User: The target is a DUF1090 domain-containing protein from Pseudomonadota, and the site lies along its helices.

Target sequence: MIKTVASLLLVAAAWMAPQAYAGCTYPTAPEKIPDGNSATLEEMTAAKTQVVQYNKDMEAYLSCLKLENEGKIAEAGDSITPDQKKELERMQVQKHNAAIDELEAVATQFNEQLRAYNGKNKKK

Starting minibinder, 66 residues: KKEEIKKKLKEMIEKAKKEIKKNPSPENKALYLRLMIFLIDLEFFDDLEEFQEEFDELEKLFEELQ

Predicted starting complex, target first:
């Protein structure tokens, strides 16, 4: 008669993305930038990797801030005023600029030690 | 060559940082971060002549965002 294969398991899928983010995580700077005058190549290489990762983590933090503000605006819908939007954007700019300054400080410190390392170890 | 690239790169980084503080856009942020990583790589590797093409691309992107 009739062969009905009507069973489809609709995906009661993984709505359990439980970590609906409570906020953006500010990255932790590398614990230690080695002294280039005494560091080994392996220590300098590990530190470079940490600084590059810190840069990438900061990029993710800044992107998260943008999404967080967009989410707040979307959740508020018509109840958010222009002044409230402007304040959210001002705070985002403040956090953005502080993060860029911190990243620059870390990268500059690493490059200073790298120059010291190169001066002692790469040529005569 | 490498010292010339580093000098231009440092100037581009300073200008990009000032632009980000005045107008923080995703494009300006991404370019600043790429420039910082590229400077680190230039300082770390002595034989980066093969990065000339990447520097030329970054310089072009930088000028497009001016």
């Amino acid at each position: 008669m009739i062969k009905t294969v009507a069973s489809l398991l609709l995906v009661a899928a993984a709505w359990m993305a439980p970590q609906a983010y409570a906020g953006c995580t500010y990255p932790t700077a590398p614990e230690k930038i080695p002294d280039g005058n005494s560091a080994t190549l392996e220590e300098m290489t590990a530190a470079k990797t940490q600084v590059v990762q810190y840069n990438k983590d900061m990029e993710a933090y800044l992107s998260c801030l943008k999404l967080e503000n967009e989410g707040k605006i979307a959740e508020a819908g018509d109840s958010i005023t222009p002044d409230q939007k402007k304040e959210l954007e001002r705070m985002q700019v403040q956090k953005h600029n502080a993060a860029i300054d911190e990243l620059e400080a870390v990268a500059t410190q690493f490059n200073e030690q790298l120059r010291a390392y190169n001066g002692k170890n790469k040529k005569k | 060559k490498k010292e010339e690239i580093k000098k231009k790169l440092k100037e581009m980084i300073e200008k990009a940082k000032k632009e980000i503080k005045k107008n923080p856009s995703p494009e300006n942020k991404a370019l600043y971060l790429r420039l910082m990583i590229f400077l680190i790589d230039l300082e770390f590797f002595d034989d980066l002549e093969e990065f000339q093409e990447e520097f030329d691309e970054l310089e072009k992107l930088f000028e497009e965002l001016q």

How do the two meet?

Advisor: Every structure and outcome here is a computed prediction, with nothing measured at the bench. The binder mainly uses helix 2, where L33, I37, I40 and F44 lie against the target. Binder D41 and E43 form salt bridges with target K48 and R115 respectively, and K17, on helix 1, forms another with target E104.

User: How do K to L at position 29 and I to F at position 40 alter the way the binder recognises the target?

Advisor: Predicted recognition is essentially unchanged, so the starting design remains the running best. On helix 2, residue 29 moves from target H96 to L62. The larger F40 keeps target K48 and F110 and also reaches V51, A107 and N111. The extra contact brings no net benefit, though the two mutations could be offsetting each other.

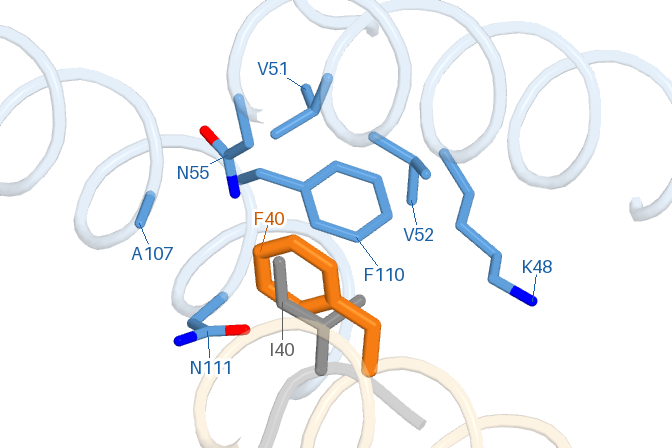
I to F at position 40, with the old side chain gray, the new one orange, and target residues including K48, V51 and F110 blue. Only one of the repeated predictions is pictured each time, with dashes for its possible hydrogen bonds; the text goes by what most predictions agree on, which may be fewer bonds.

User: Is binding lost with K to L at position 17 and M to L at position 36?

Advisor: No, predicted binding improves, and this mutant becomes the running best. L17 gives up the salt bridge and only grazes target I100 and E104. On helix 2, M36 only brushes target N55 and A107, whereas L36 rests against L103. Binder I20 and I37 also gain contacts with target I100 and V52 respectively. Better hydrophobic packing may outweigh the lost charge pair, but neither mutation can take the credit alone.

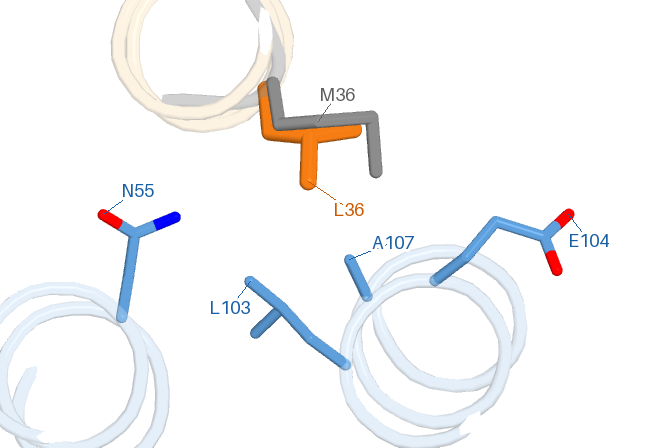
M to L at position 36, with target N55, L103, E104 and A107.

User: How does the mutant with K to N at position 10 and L to E at position 33 compare with the running best in affinity?

Advisor: Its predicted affinity falls far short, and it has no reliable placement on the target. N10 removes a positive charge on helix 1 near target R115. E33 puts an acid where leucine lies against target N55 and E59. Repulsion from E59 is a plausible cause, though the two effects cannot be separated.

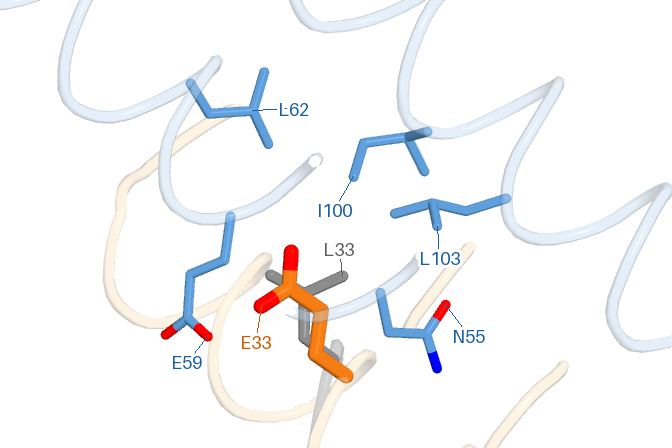
L to E at position 33, with target N55, E59 and L103.

User: Choose one label for A to L at position 30: beneficial, detrimental, or neutral.

Advisor: Strongly detrimental in the prediction, which yields no dependable bound arrangement. A30, on helix 2, just reaches target E59. A small side chain may be what lets the helix approach closely here.

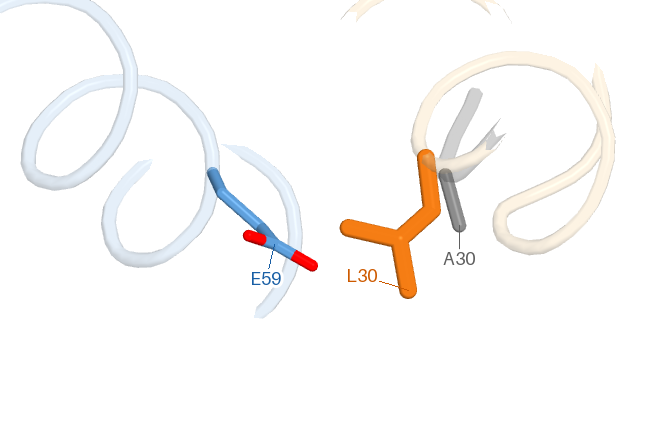
A to L at position 30 beside target E59, with the mutant laid onto the earlier design's pose.

User: How do L to T at position 33 and D to Y at position 41 alter recognition?

Advisor: Predicted recognition worsens greatly, leaving the binder's position uncertain. Threonine offers less hydrophobic surface than leucine to target N55 and E59 and suits a helix less well. Tyrosine cannot replace the salt bridge to target K48. Either change could be responsible.

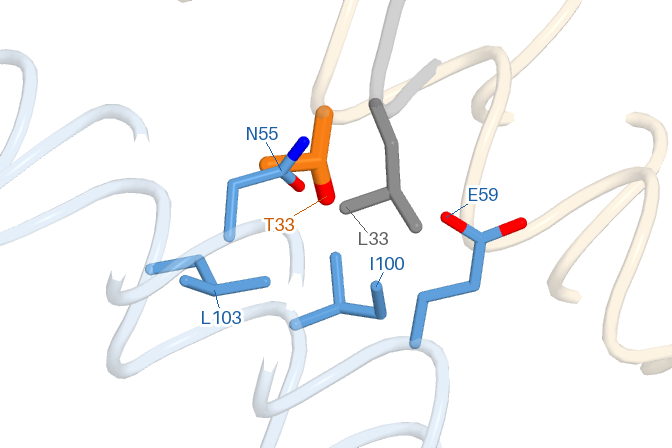
L to T at position 33, with target N55, E59, I100 and L103.

User: Is binding lost with E to Q at position 43?

Advisor: Yes, predicted binding declines sharply, and no convincing complex emerges. In the running best, E43 leans on target L114, pairs with R115 and has a backbone hydrogen bond to N118. Glutamine is nearly the same size but uncharged, which suggests that the charge facing R115 matters.

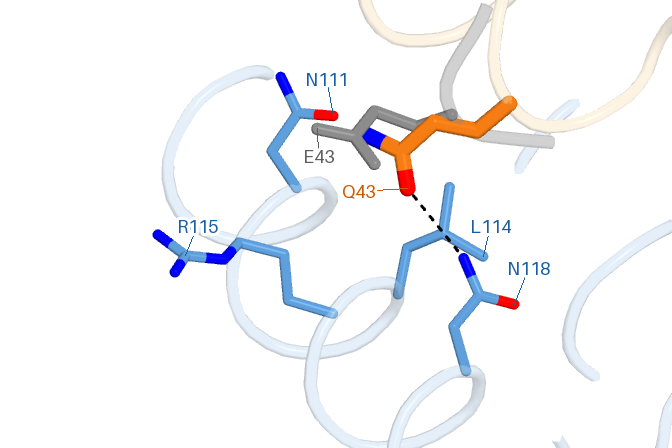
E to Q at position 43, with target L114, R115 and N118.

User: How does A to E at position 30 with E to Q at position 43 compare with the running best?

Advisor: It falls far short in predicted affinity, again without a trustworthy placement. The charge that pairs with target R115 is gone, and E30 adds a larger, acidic side chain near target E59. Since Q43 alone is so costly, this says little about E30 except that it offers no rescue.

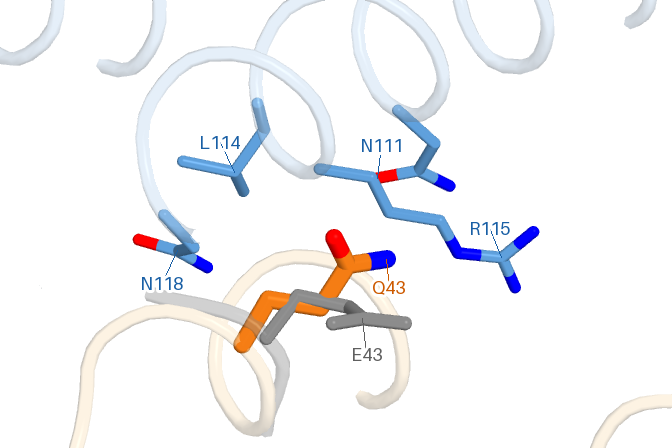
E to Q at position 43 near target L114, R115 and N118, with the mutant laid onto the earlier design's pose.

User: Are L to M at position 36 and D to L at position 41 together beneficial, detrimental, or neutral?

Advisor: Strongly detrimental, as predicted, with a complex too uncertain to read. Restoring methionine removes the leucine that meets target L103, while L41 cannot pair with target K48. Both mutants lacking D41 fare badly, but each carries a second mutation.

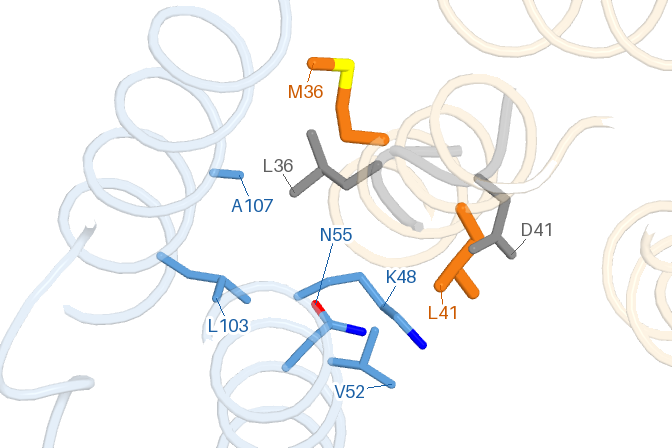
D to L at position 41 and L to M at position 36, with target K48, V52 and L103.

User: What do P to V at position 26 and F to M at position 44 do to recognition?

Advisor: Modelled recognition becomes much worse, and the binder finds no clear resting place. These residues lie at opposite ends of helix 2, with P26 against target K66 and F44 against target M44, T45, K48 and L114. Losing either proline's rigidity or the aromatic ring could matter.

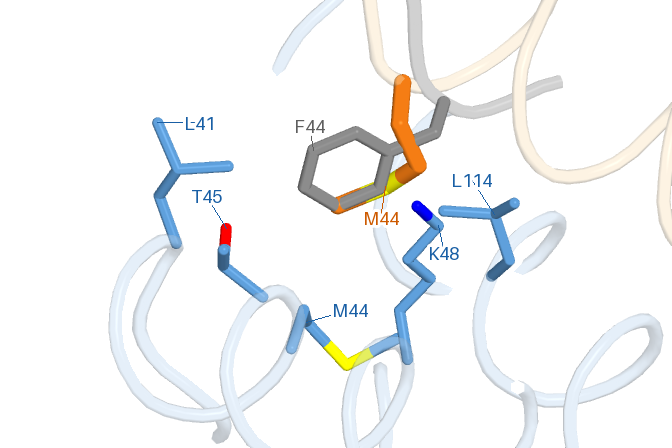
F to M at position 44, with target M44, T45, K48 and L114.

User: Is binding lost with L to R at position 36?

Advisor: Yes, predicted binding declines. Arginine leaves target L103, instead forming a salt bridge with E104, touching A107 and hydrogen bonding to T108. Binder Y32 also gains a hydrogen bond to target E104. These polar contacts apparently do not repay the loss of leucine's hydrophobic fit.

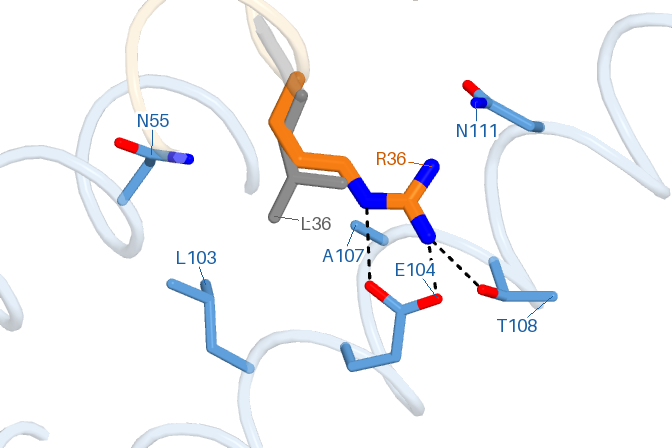
L to R at position 36, with target L103, E104, A107 and T108.

User: How does L to I at position 33 with F to M at position 44 compare with the running best?

Advisor: Its computed affinity is far lower. I33 still touches target N55 and reaches L103, but loses E59 and the backbone hydrogen bond to N55. Binder L36 meanwhile loses target L103. The new methionine keeps phenylalanine's partners. Isoleucine's branching may disturb neighbouring packing, but either mutation could contribute.

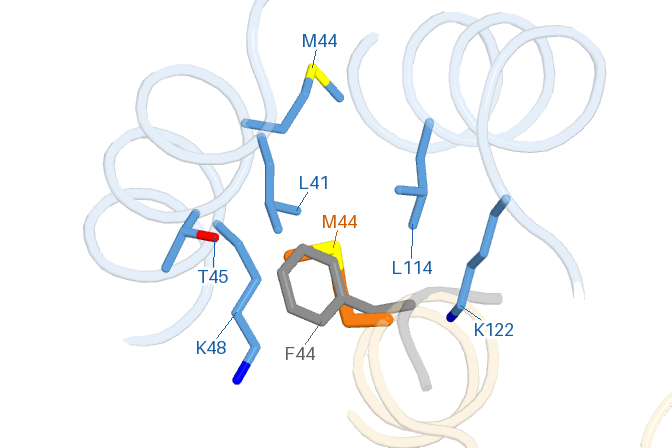
F to M at position 44, with target M44, K48, L114 and K122.

User: Choose one label for L to R at position 39: beneficial, detrimental, or neutral.

Advisor: Beneficial in the prediction, so R39 joins L17 and L36 in the running best. On helix 2, L39 hardly reaches target N111, whereas arginine lies against it and hydrogen bonds to T108. Binder Y32 and E43 also gain hydrogen bonds to target E104 and N118 respectively. A long side chain with a polar tip seems better suited to this polar patch.

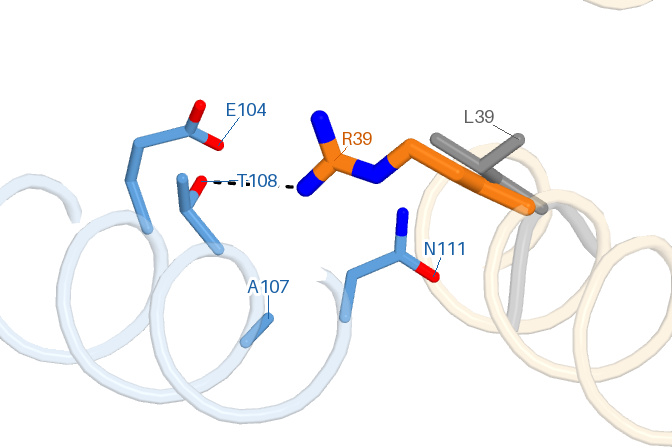
L to R at position 39, with target E104, T108 and N111.

User: How does K to L at position 29, now alone, alter recognition?

Advisor: Predicted recognition worsens greatly. L29 keeps target L62 and adds E59, but binder L36 loses target L103 and A107, and binder L17 loses target E104. The helix may shift at the expense of its central packing. The same mutation is about neutral alongside F40 in the starting design, so its effect appears to depend on context.

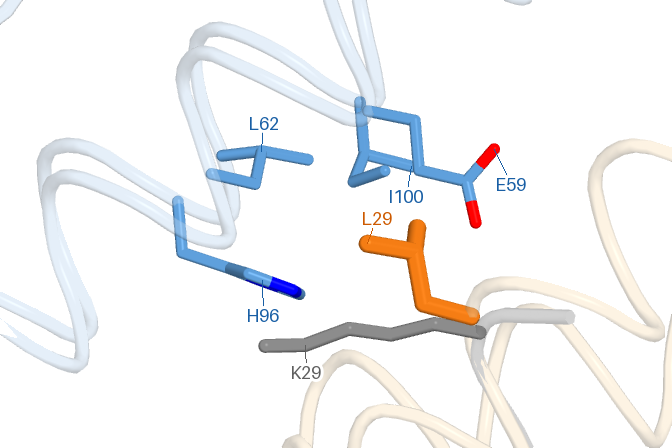
K to L at position 29, with target E59, L62, H96 and I100.

User: Is binding lost with L to Q at position 33 and F to M at position 44?

Advisor: Yes, predicted binding drops steeply. Q33 trades packing against target N55 and E59 for hydrogen bonds to N55 and contact with I100 and L103. The methionine retains target T45, K48 and L114. On helix 1, K21 gains a salt bridge to target E104, but L17 and I20 lose their packing, suggesting a less favorable seating.

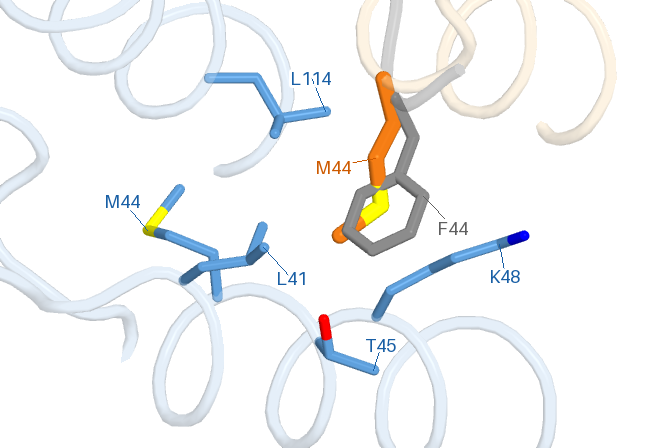
F to M at position 44, with target T45, K48 and L114.

User: How does L to Q at position 33 alone compare with the running best?

Advisor: It falls short in predicted affinity, by less than the double mutant. Q33 again hydrogen bonds to target N55 and leaves E59 for I100 and L103, while binder L17 and I20 lose their packing. A hydrogen bond seems a poor substitute for leucine's fit, and the milder drop implies that methionine at position 44 adds its own cost.

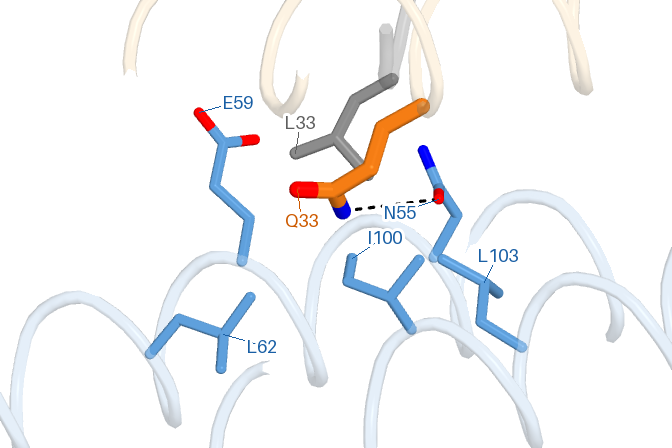
L to Q at position 33, with target N55, E59, I100 and L103.

User: Which label fits L to K at position 17 with L to Q at position 33: beneficial, detrimental, or neutral?

Advisor: Detrimental, as modelled. Where L17 simply touches target E104, K17 forms salt bridges with D101 and E104. Q33 hydrogen bonds to target N55 and this time keeps E59. However, binder Y32 loses its hydrogen bond to target E104, and L36 loses target A107. The outcome resembles Q33 alone, so the added salt bridges bring no evident rescue.

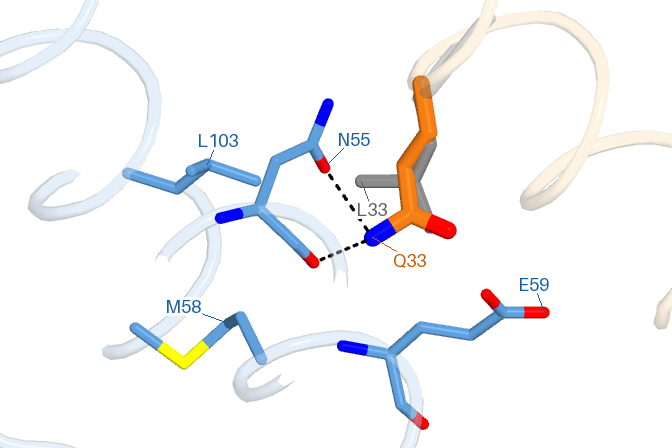
L to Q at position 33, with target N55, M58, E59 and L103.

User: How does F to M at position 44 alone alter recognition?

Advisor: Predicted recognition worsens. Both side chains touch target T45, K48 and L114, so the contacts do not explain the difference. A broad, rigid ring may fill this surface better than flexible methionine.

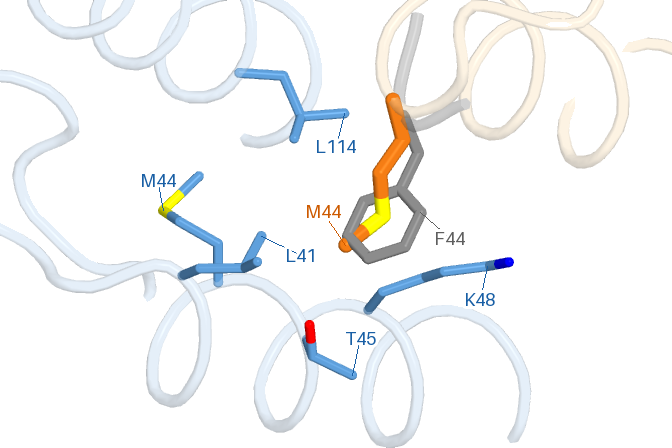
F to M at position 44, with target L41, T45, K48 and L114.

User: Is binding lost with I to V at position 20 and Y to F at position 32?

Advisor: No, predicted binding improves, and both mutations are kept. On helix 1, the smaller V20 retains target I100 but lets go of H96. On helix 2, F32 also keeps I100 and, lacking tyrosine's hydroxyl, rests against target E104 instead of hydrogen bonding to it. Binder L36 gains contact with E104 too. The trimmed side chains may fit more snugly, though their separate contributions are unknown.

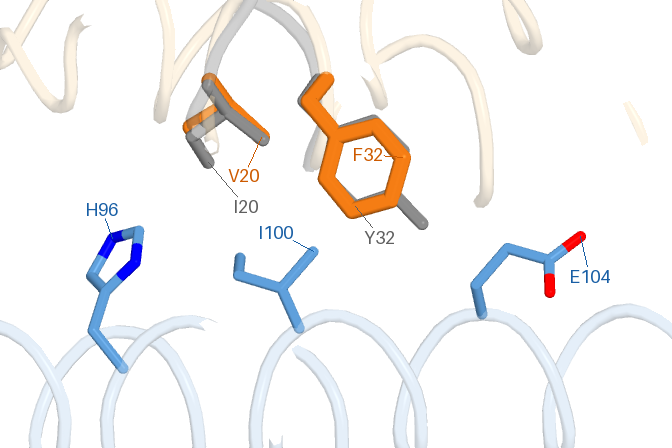
Y to F at position 32 and I to V at position 20, with target H96, I100 and E104.

User: Which design is best overall?

Advisor: That last mutant, which is predicted to bind far better than the start. It carries forward L17, V20, F32, L36 and R39.

Final sequence: KKEEIKKKLKEMIEKALKEVKKNPSPENKALFLRLLIFRIDLEFFDDLEEFQEEFDELEKLFEELQ

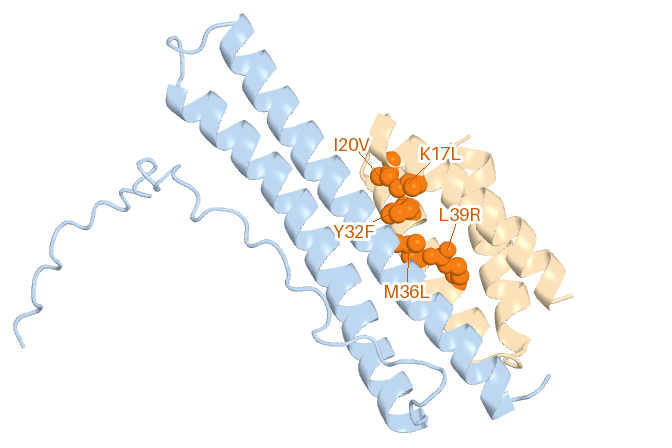
The whole final complex, with the target pale blue, the binder pale orange and side chains that differ from the start as orange spheres.

User: What does this target want from a binder?

Advisor: The predictions favor a hydrophobic face on helix 2. L33 lies against target N55 and E59, L36 against L103, E104 and A107, and F44 against T45, K48 and L114. Binder I37 and I40 complete the face at target V52 and F110. Around target I100, V20 and F32 are favored as a pair, while L17 has no demonstrated benefit of its own.

Beside that face, the predictions favor an acid at position 43 for target R115, probably another at 41 for target K48, and arginine at 39 for target T108 and N111. They disfavor neutralising position 43, enlarging 30, replacing leucine at 33, and placing arginine at 36, methionine at 44 or, on its own, leucine at 29. Extra polar contacts are favored where they leave the hydrophobic packing intact.